Designing a minibinder against a translation elongation factor-like protein

The chemical problem with this translation elongation factor-like protein was its mixed surface, where a helix rich in aromatic and aliphatic side chains lay beside strands and loops crowded with charges. Covering greasy groups is generally favorable, but covering charged ones strips away water that a binder has to replace with polar partners.

Target sequence: MGFWAKLFGRVSAEDRKTQEVGRVDTYFRKAGVVALKLNRKLEVGEEILVRGATTDFAQRVKSMQIEHEAVEAARRGAEVGIKVRYRCRPGDRVFRILPA

Starting design, a helical minibinder of 94 residues: SRGLSPEERERYIKVIAEIVREVAKRKLSSLEFNNLAVMILFKYGVTDPRKAARIASELTDVYEEEFKVPPADPEELEREKERVIREYEERQRQ

All structures and changes in binding described here were computed, and none was measured at the bench. A script chose the binder substitutions, and each candidate was built on and compared with the working design, meaning the best one so far.

1. Following I16Y and E75K, the complex was predicted to be less stable. The substitutions put an aromatic ring in the binder's first helix and reversed a charge in its fourth. Neither this candidate nor the starting design could be placed reliably on the target, so no contacts explained the decline.

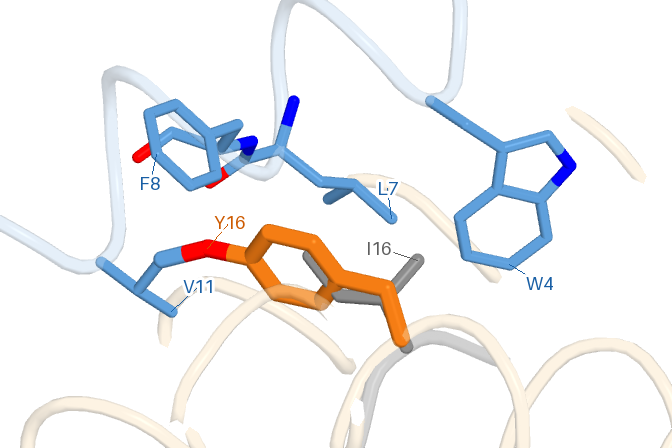
Binder substitution I16Y, with the old side chain gray, the new one orange, and target Trp4, Leu7, Phe8 and Val11 blue. Throughout, dashed lines are the polar contacts of just the one model drawn; the description keeps to bonds found in a majority of the models.

2. In simulations, the candidate with I13H, I16K, D61E and P74V was predicted to bind less favorably than the working design. Helix 1 traded two hydrophobic side chains for polar ones, an acid in helix 3 grew longer, and helix 4 lost a proline. The binding geometry remained uncertain, leaving the cause open.

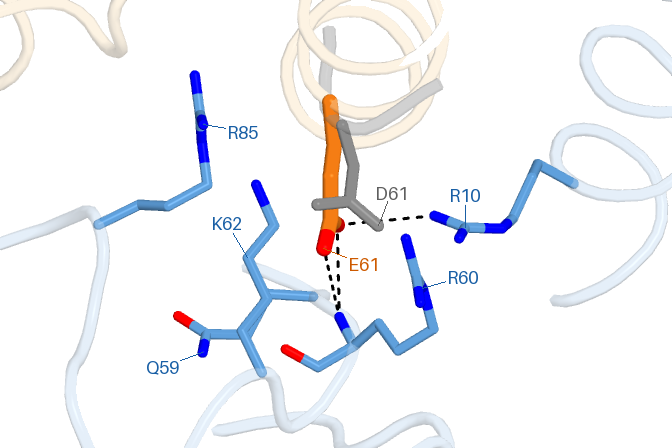
Binder substitution D61E with target Arg10, Arg60, Lys62 and Arg85.

3. Together, L4F, I16T, R54Y and E82D seemed to diminish predicted affinity. Aromatic rings entered a loop and helix 3, while threonine and aspartate replaced residues better suited to helices. Weaker helices were one possible reason, but there was no dependable pose to inspect.

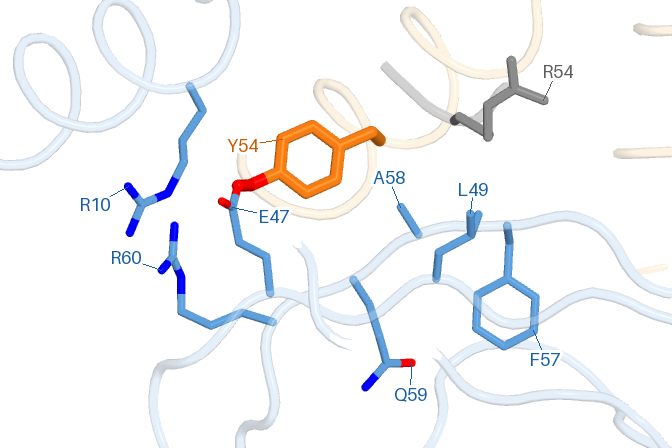
Binder substitution R54Y with target Glu47, Leu49, Phe57 and Ala58.

4. For the candidate with I16M, R50K, E66Y and E78Y, computed affinity held roughly steady. The first two substitutions preserved hydrophobicity and positive charge, respectively, and the others exchanged acids for tyrosines. No clear docking arrangement emerged, and the starting design was retained.

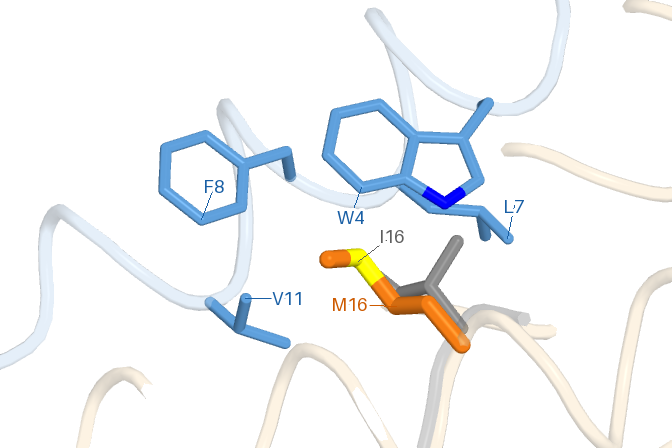
Binder substitution I16M with target Trp4, Leu7, Phe8 and Val11.

5. Per the model, I16F, N34S, D61R and L77V probably impaired recognition of the target. They enlarged a side chain in helix 1, reversed a charge in helix 3 and shortened side chains in helices 2 and 4. With the placement still unresolved, contacts offered no explanation.

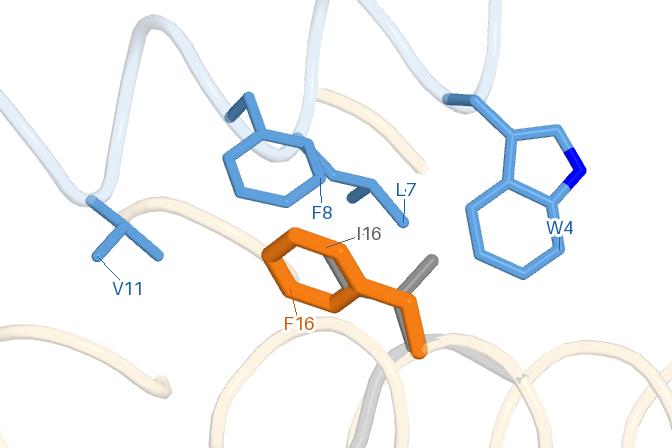
Binder substitution I16F with target Trp4, Leu7, Phe8 and Val11, the old binder laid onto the new pose.

6. The combination K51L, V62D, F67E and E75D gave a predicted loss of affinity. Helix 3 became more negative and gave up its valine and phenylalanine. Losing those nonpolar groups may have mattered, although neither design had a trustworthy pose in which to check.

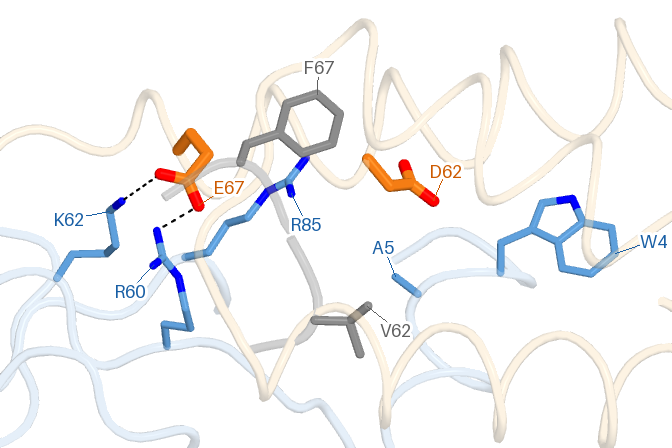
Binder substitutions V62D and F67E with target Trp4, Arg60, Lys62 and Arg85, the old binder laid onto the new pose.

7. Following D61S and P71D, the modelled complex was more stable, and it had a well-defined pose for the first time. Binder Ser61 in helix 3 hydrogen-bonded to target Arg85, while binder Asp71 in the following loop formed a salt bridge with target Lys62. A small hydroxyl and a loop carboxylate plausibly suited this basic patch, though their contributions could not be separated. This became the working design.

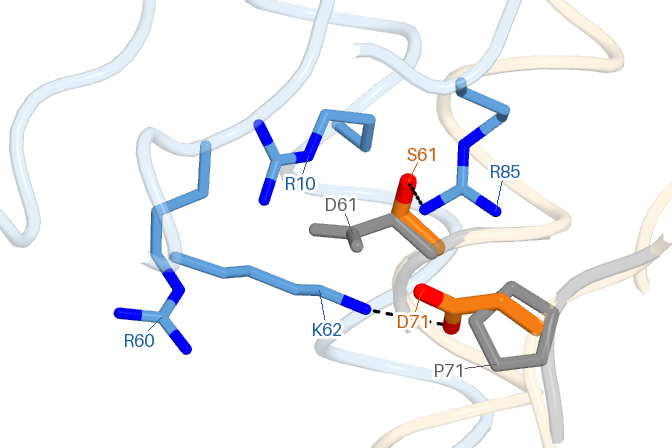
Binder substitutions D61S and P71D with target Arg10, Arg60, Lys62 and Arg85.

8. In simulations, the candidate with R2W, R54A, I55R and Y63L was predicted to bind less favorably, and its pose became uncertain. Binder Arg2 had lacked a steady partner, but in helix 3, Arg54 had paired with target Asp56 despite lying near target Arg51. Binder Ile55 had grazed target Val11 and Glu14, and binder Tyr63 had rested against target Phe3. Removing the salt bridge or the aromatic contact could have contributed to the decline.

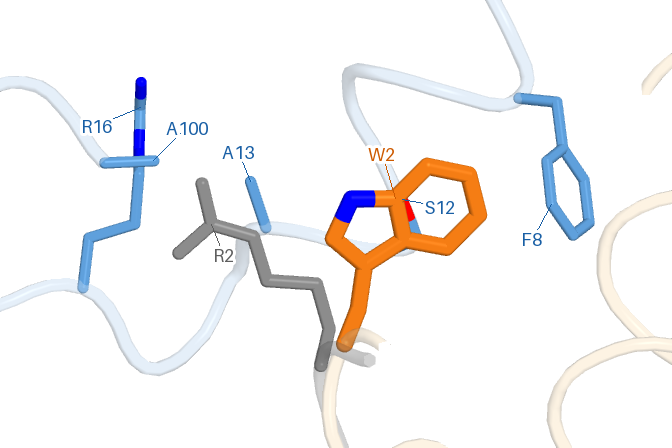
Binder substitution R2W with target Phe8, Ser12 and Arg16, the candidate laid onto the earlier design's pose.

9. The pair E58R and E64Q seemed to diminish predicted affinity. In helix 3, binder Glu58 had lain against target Arg10 and Ala58, and binder Glu64 had formed salt bridges with target Lys62 and Arg85. Removing both acids near basic residues may have been too costly in this background, but the candidate had no reliable pose to confirm that.

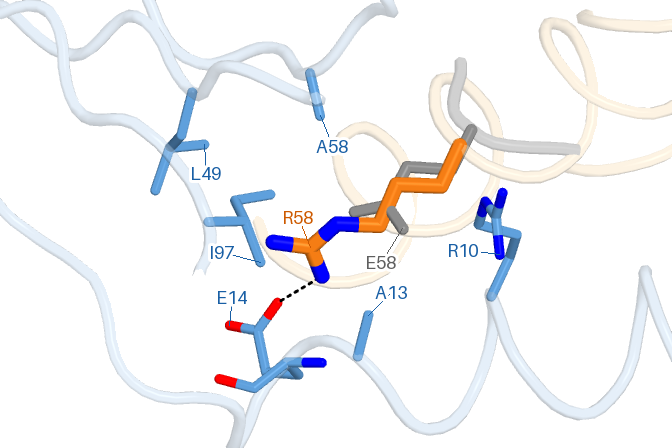
Binder substitution E58R with target Arg10, Glu14, Ala58 and Ile97.

10. For the candidate with E64Q and R91K, predicted affinity stayed about level. Binder Gln64 lost the glutamate's salt bridges and only brushed target Arg85, while position 91 in helix 4 had no lasting contact either way. Binder Asp71 gained a salt bridge to target Arg85, and binder Arg50 a hydrogen bond to the backbone of target Ala53, which perhaps compensated. The working design was unchanged.

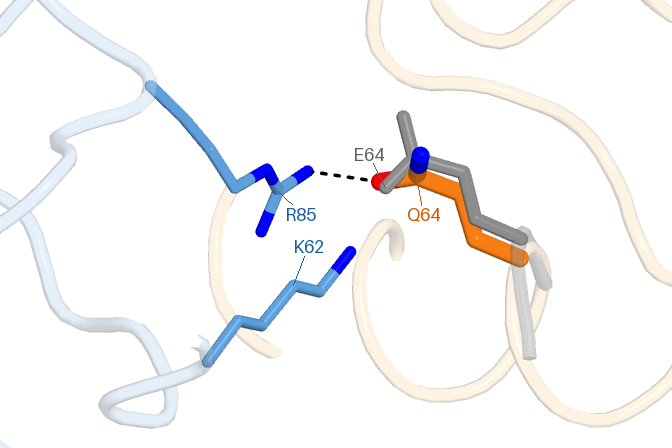
Binder substitution E64Q with target Lys62 and Arg85.

11. Per the model, R2I, I16F, L59F and V62M probably impaired recognition. Apart from position 2, these sites had faced the target's hydrophobic helix: binder Ile16 against target Trp4, Leu7 and Phe8, binder Leu59 against target Leu7 and Val11, and binder Val62 against target Phe3, Lys6 and Leu7. Enlarging all three around the same leucine may have caused crowding, though the new pose was too uncertain to tell.

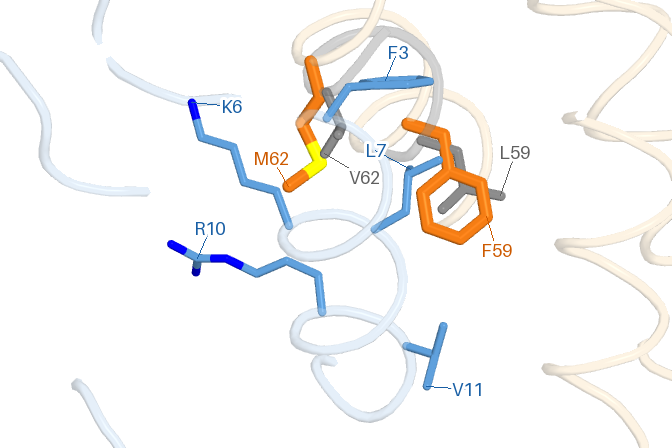
Binder substitutions V62M and L59F with target Phe3, Lys6, Leu7, Arg10 and Val11.

12. The combination R2L, E58R, L59F and L77N gave a large predicted gain in affinity and became the working design. Binder Phe59 kept the leucine's contacts with target Leu7 and Val11 and also reached target Arg10. In helix 4, binder Asn77 stayed against target Tyr86 and exchanged packing on target Arg85 for a hydrogen bond to its backbone. Binder Arg58 still lay against target Arg10 and Ala58, and binder Leu2 made only glancing contacts. Elsewhere, binder Asn34 and Ser57 gained hydrogen bonds to target Tyr86 and Arg85, respectively. Broader packing and added hydrogen bonds were plausible reasons. Both E58R and L59F had appeared in poorer candidates, so the accompanying substitutions evidently mattered.

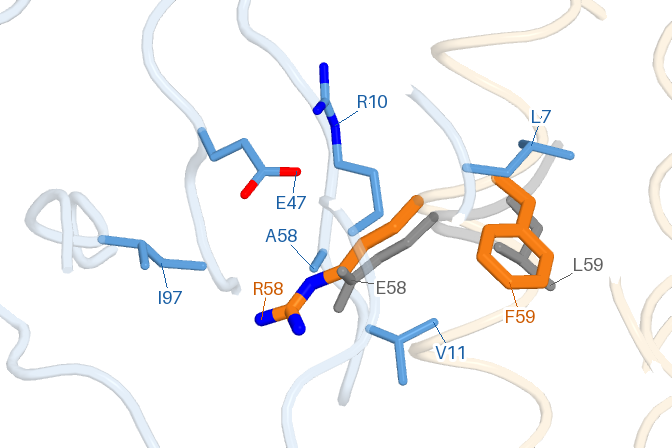
Binder substitutions E58R and L59F with target Leu7, Arg10, Val11, Glu47 and Ala58.

13. Following S1N, E64Q and P70E, the complex was predicted to be more stable, and all three were carried forward. Binder Gln64 replaced its predecessor's salt bridges with a hydrogen bond to target Arg85. In the loops, binder Glu70 just reached target Lys62, while binder Asn1 found no steady partner. Binder Arg58 gained a hydrogen bond to the backbone of target Arg10, although binder Asn34 and Glu65 lost polar contacts. Earlier candidates containing E64Q had not improved, so the new loop acid may have helped by replacing the lost charge.

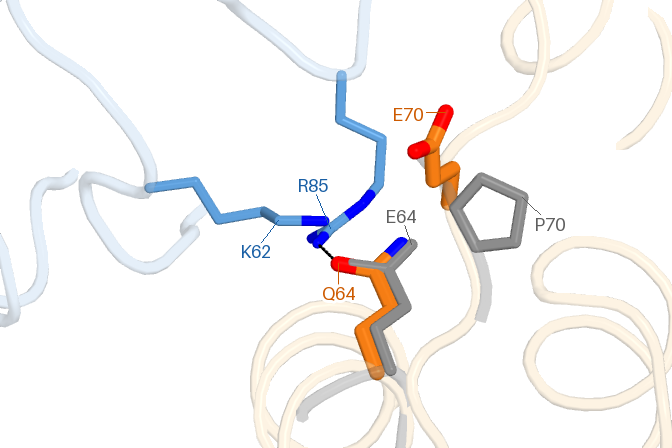
Binder substitutions E64Q and P70E with target Lys62 and Arg85.

14. For the candidate with A53F and R91K, computed affinity improved, making it the working design. Binder Phe53 in helix 3 lightly touched target Tyr86, where alanine had made no steady contact, and binder Lys91 remained unengaged. Binder Asn34 regained its hydrogen bond to that tyrosine and binder Arg54 settled against target Leu49, while binder Glu75 lost a salt bridge to target Arg29. The ring's own contact explained little, so the benefit may have been indirect.

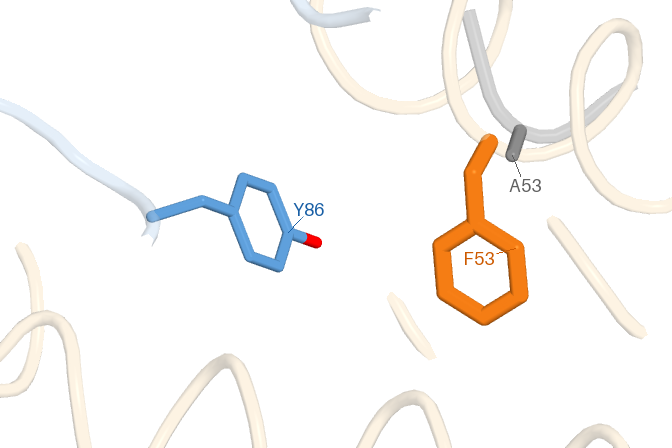
Binder substitution A53F with target Tyr86.

15. Per the model, R54P and K81F probably impaired recognition severely, and no credible pose remained. Binder Arg54 had lain against target Leu49 and formed a salt bridge with target Asp56, while binder Lys81 in helix 4 had leaned on target Tyr86. Proline removed the charge and, lacking a backbone amide hydrogen, may also have distorted helix 3. A contribution from K81F could not be excluded.

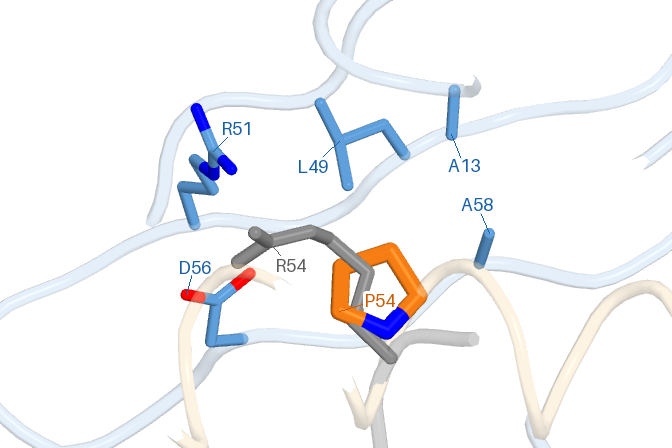
Binder substitution R54P with target Leu49, Arg51 and Asp56.

16. The pair I16E and S57Y gave a large predicted loss of affinity. Binder Glu16 kept contact with target Trp4 but lost target Leu7 and Phe8, consistent with a charge being ill suited to that greasy patch. In helix 3, binder Ser57 had hydrogen-bonded to the backbone of target Ala58 and, through its own backbone, to target Arg85. Tyrosine gave up those bonds for one to target Glu47, and binder Arg50 lost its salt bridge to target Asp56. Either substitution could have driven the decline.

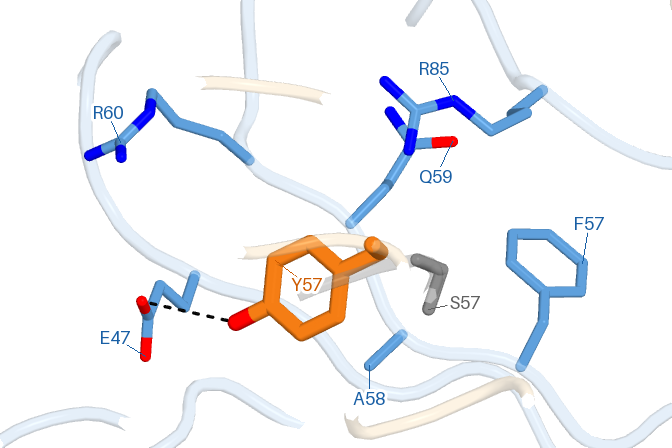
Binder substitution S57Y with target Glu47, Ala58, Gln59 and Arg85.

17. In simulations, the candidate with G3I, I16L and S57E was predicted to bind far less favorably than the working design. The contacts did not readily explain this. Binder Ile3 in the first loop had no steady partner, and binder Leu16 touched the same residues as isoleucine had. Binder Glu57 kept the serine's contacts and added a hydrogen bond to target Tyr86, while binder Asn34 lost its own. Confining a larger, charged group at position 57 was one possible cost.

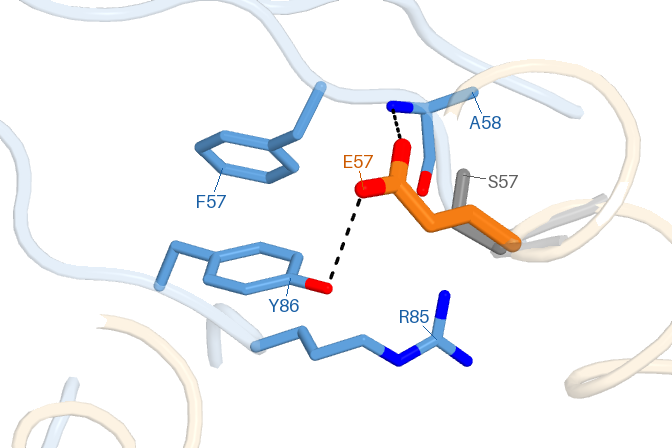
Binder substitution S57E with target Phe57, Ala58, Arg85 and Tyr86.

The best design overall was candidate 14, which had a confidently modelled interface and was predicted to bind far better than the start. It carried S1N, R2L, A53F, E58R, L59F, D61S, E64Q, P70E, P71D, L77N and R91K.

Final sequence: NLGLSPEERERYIKVIAEIVREVAKRKLSSLEFNNLAVMILFKYGVTDPRKAFRIASRFTSVYQEEFKVEDADPEENEREKERVIREYEEKQRQ

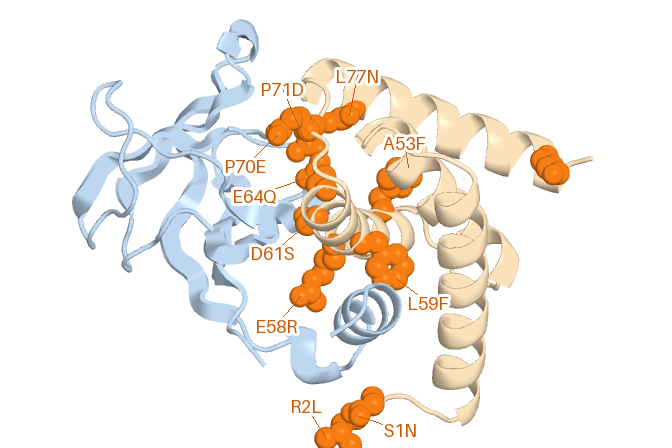
The whole final complex, with the target pale blue, the binder pale orange and side chains that differ from the start as orange spheres.

The predictions favored a binder that covered target Phe3, Trp4, Leu7, Phe8 and Val11 with aliphatic and aromatic side chains. Binder Tyr12, Ile13, Ile16, Val20 and Val23 supplied these from helix 1, and Phe59, Val62, Tyr63 and Phe67 from helix 3. Along the target's strands, the favored arrangement was a small serine at binder position 57 flanked by arginines: binder Arg50 and Arg54 paired with target Asp56, and binder Arg58 with target Glu47 as well as the helical Asp15.

Around target Lys62 and Arg85, the predictions favored neutral hydrogen-bonding groups on the binder's helices (Ser61, Gln64 and Asn77) with acids in the adjoining loop (Glu70 and Asp71). Binder Glu65, Glu66 and Glu75 added salt bridges to target Arg60, Lys6 and Arg87, respectively, while binder Asn34, Pro74 and Lys81 met target Tyr86.

The predictions disfavored candidates that put a charge at binder position 16, replaced Arg54, placed a bulky or acidic residue at 57, or enlarged 16, 59 and 62 together. Each of those changes came with other substitutions, so they are best read as patterns to avoid, with the individual causes still uncertain.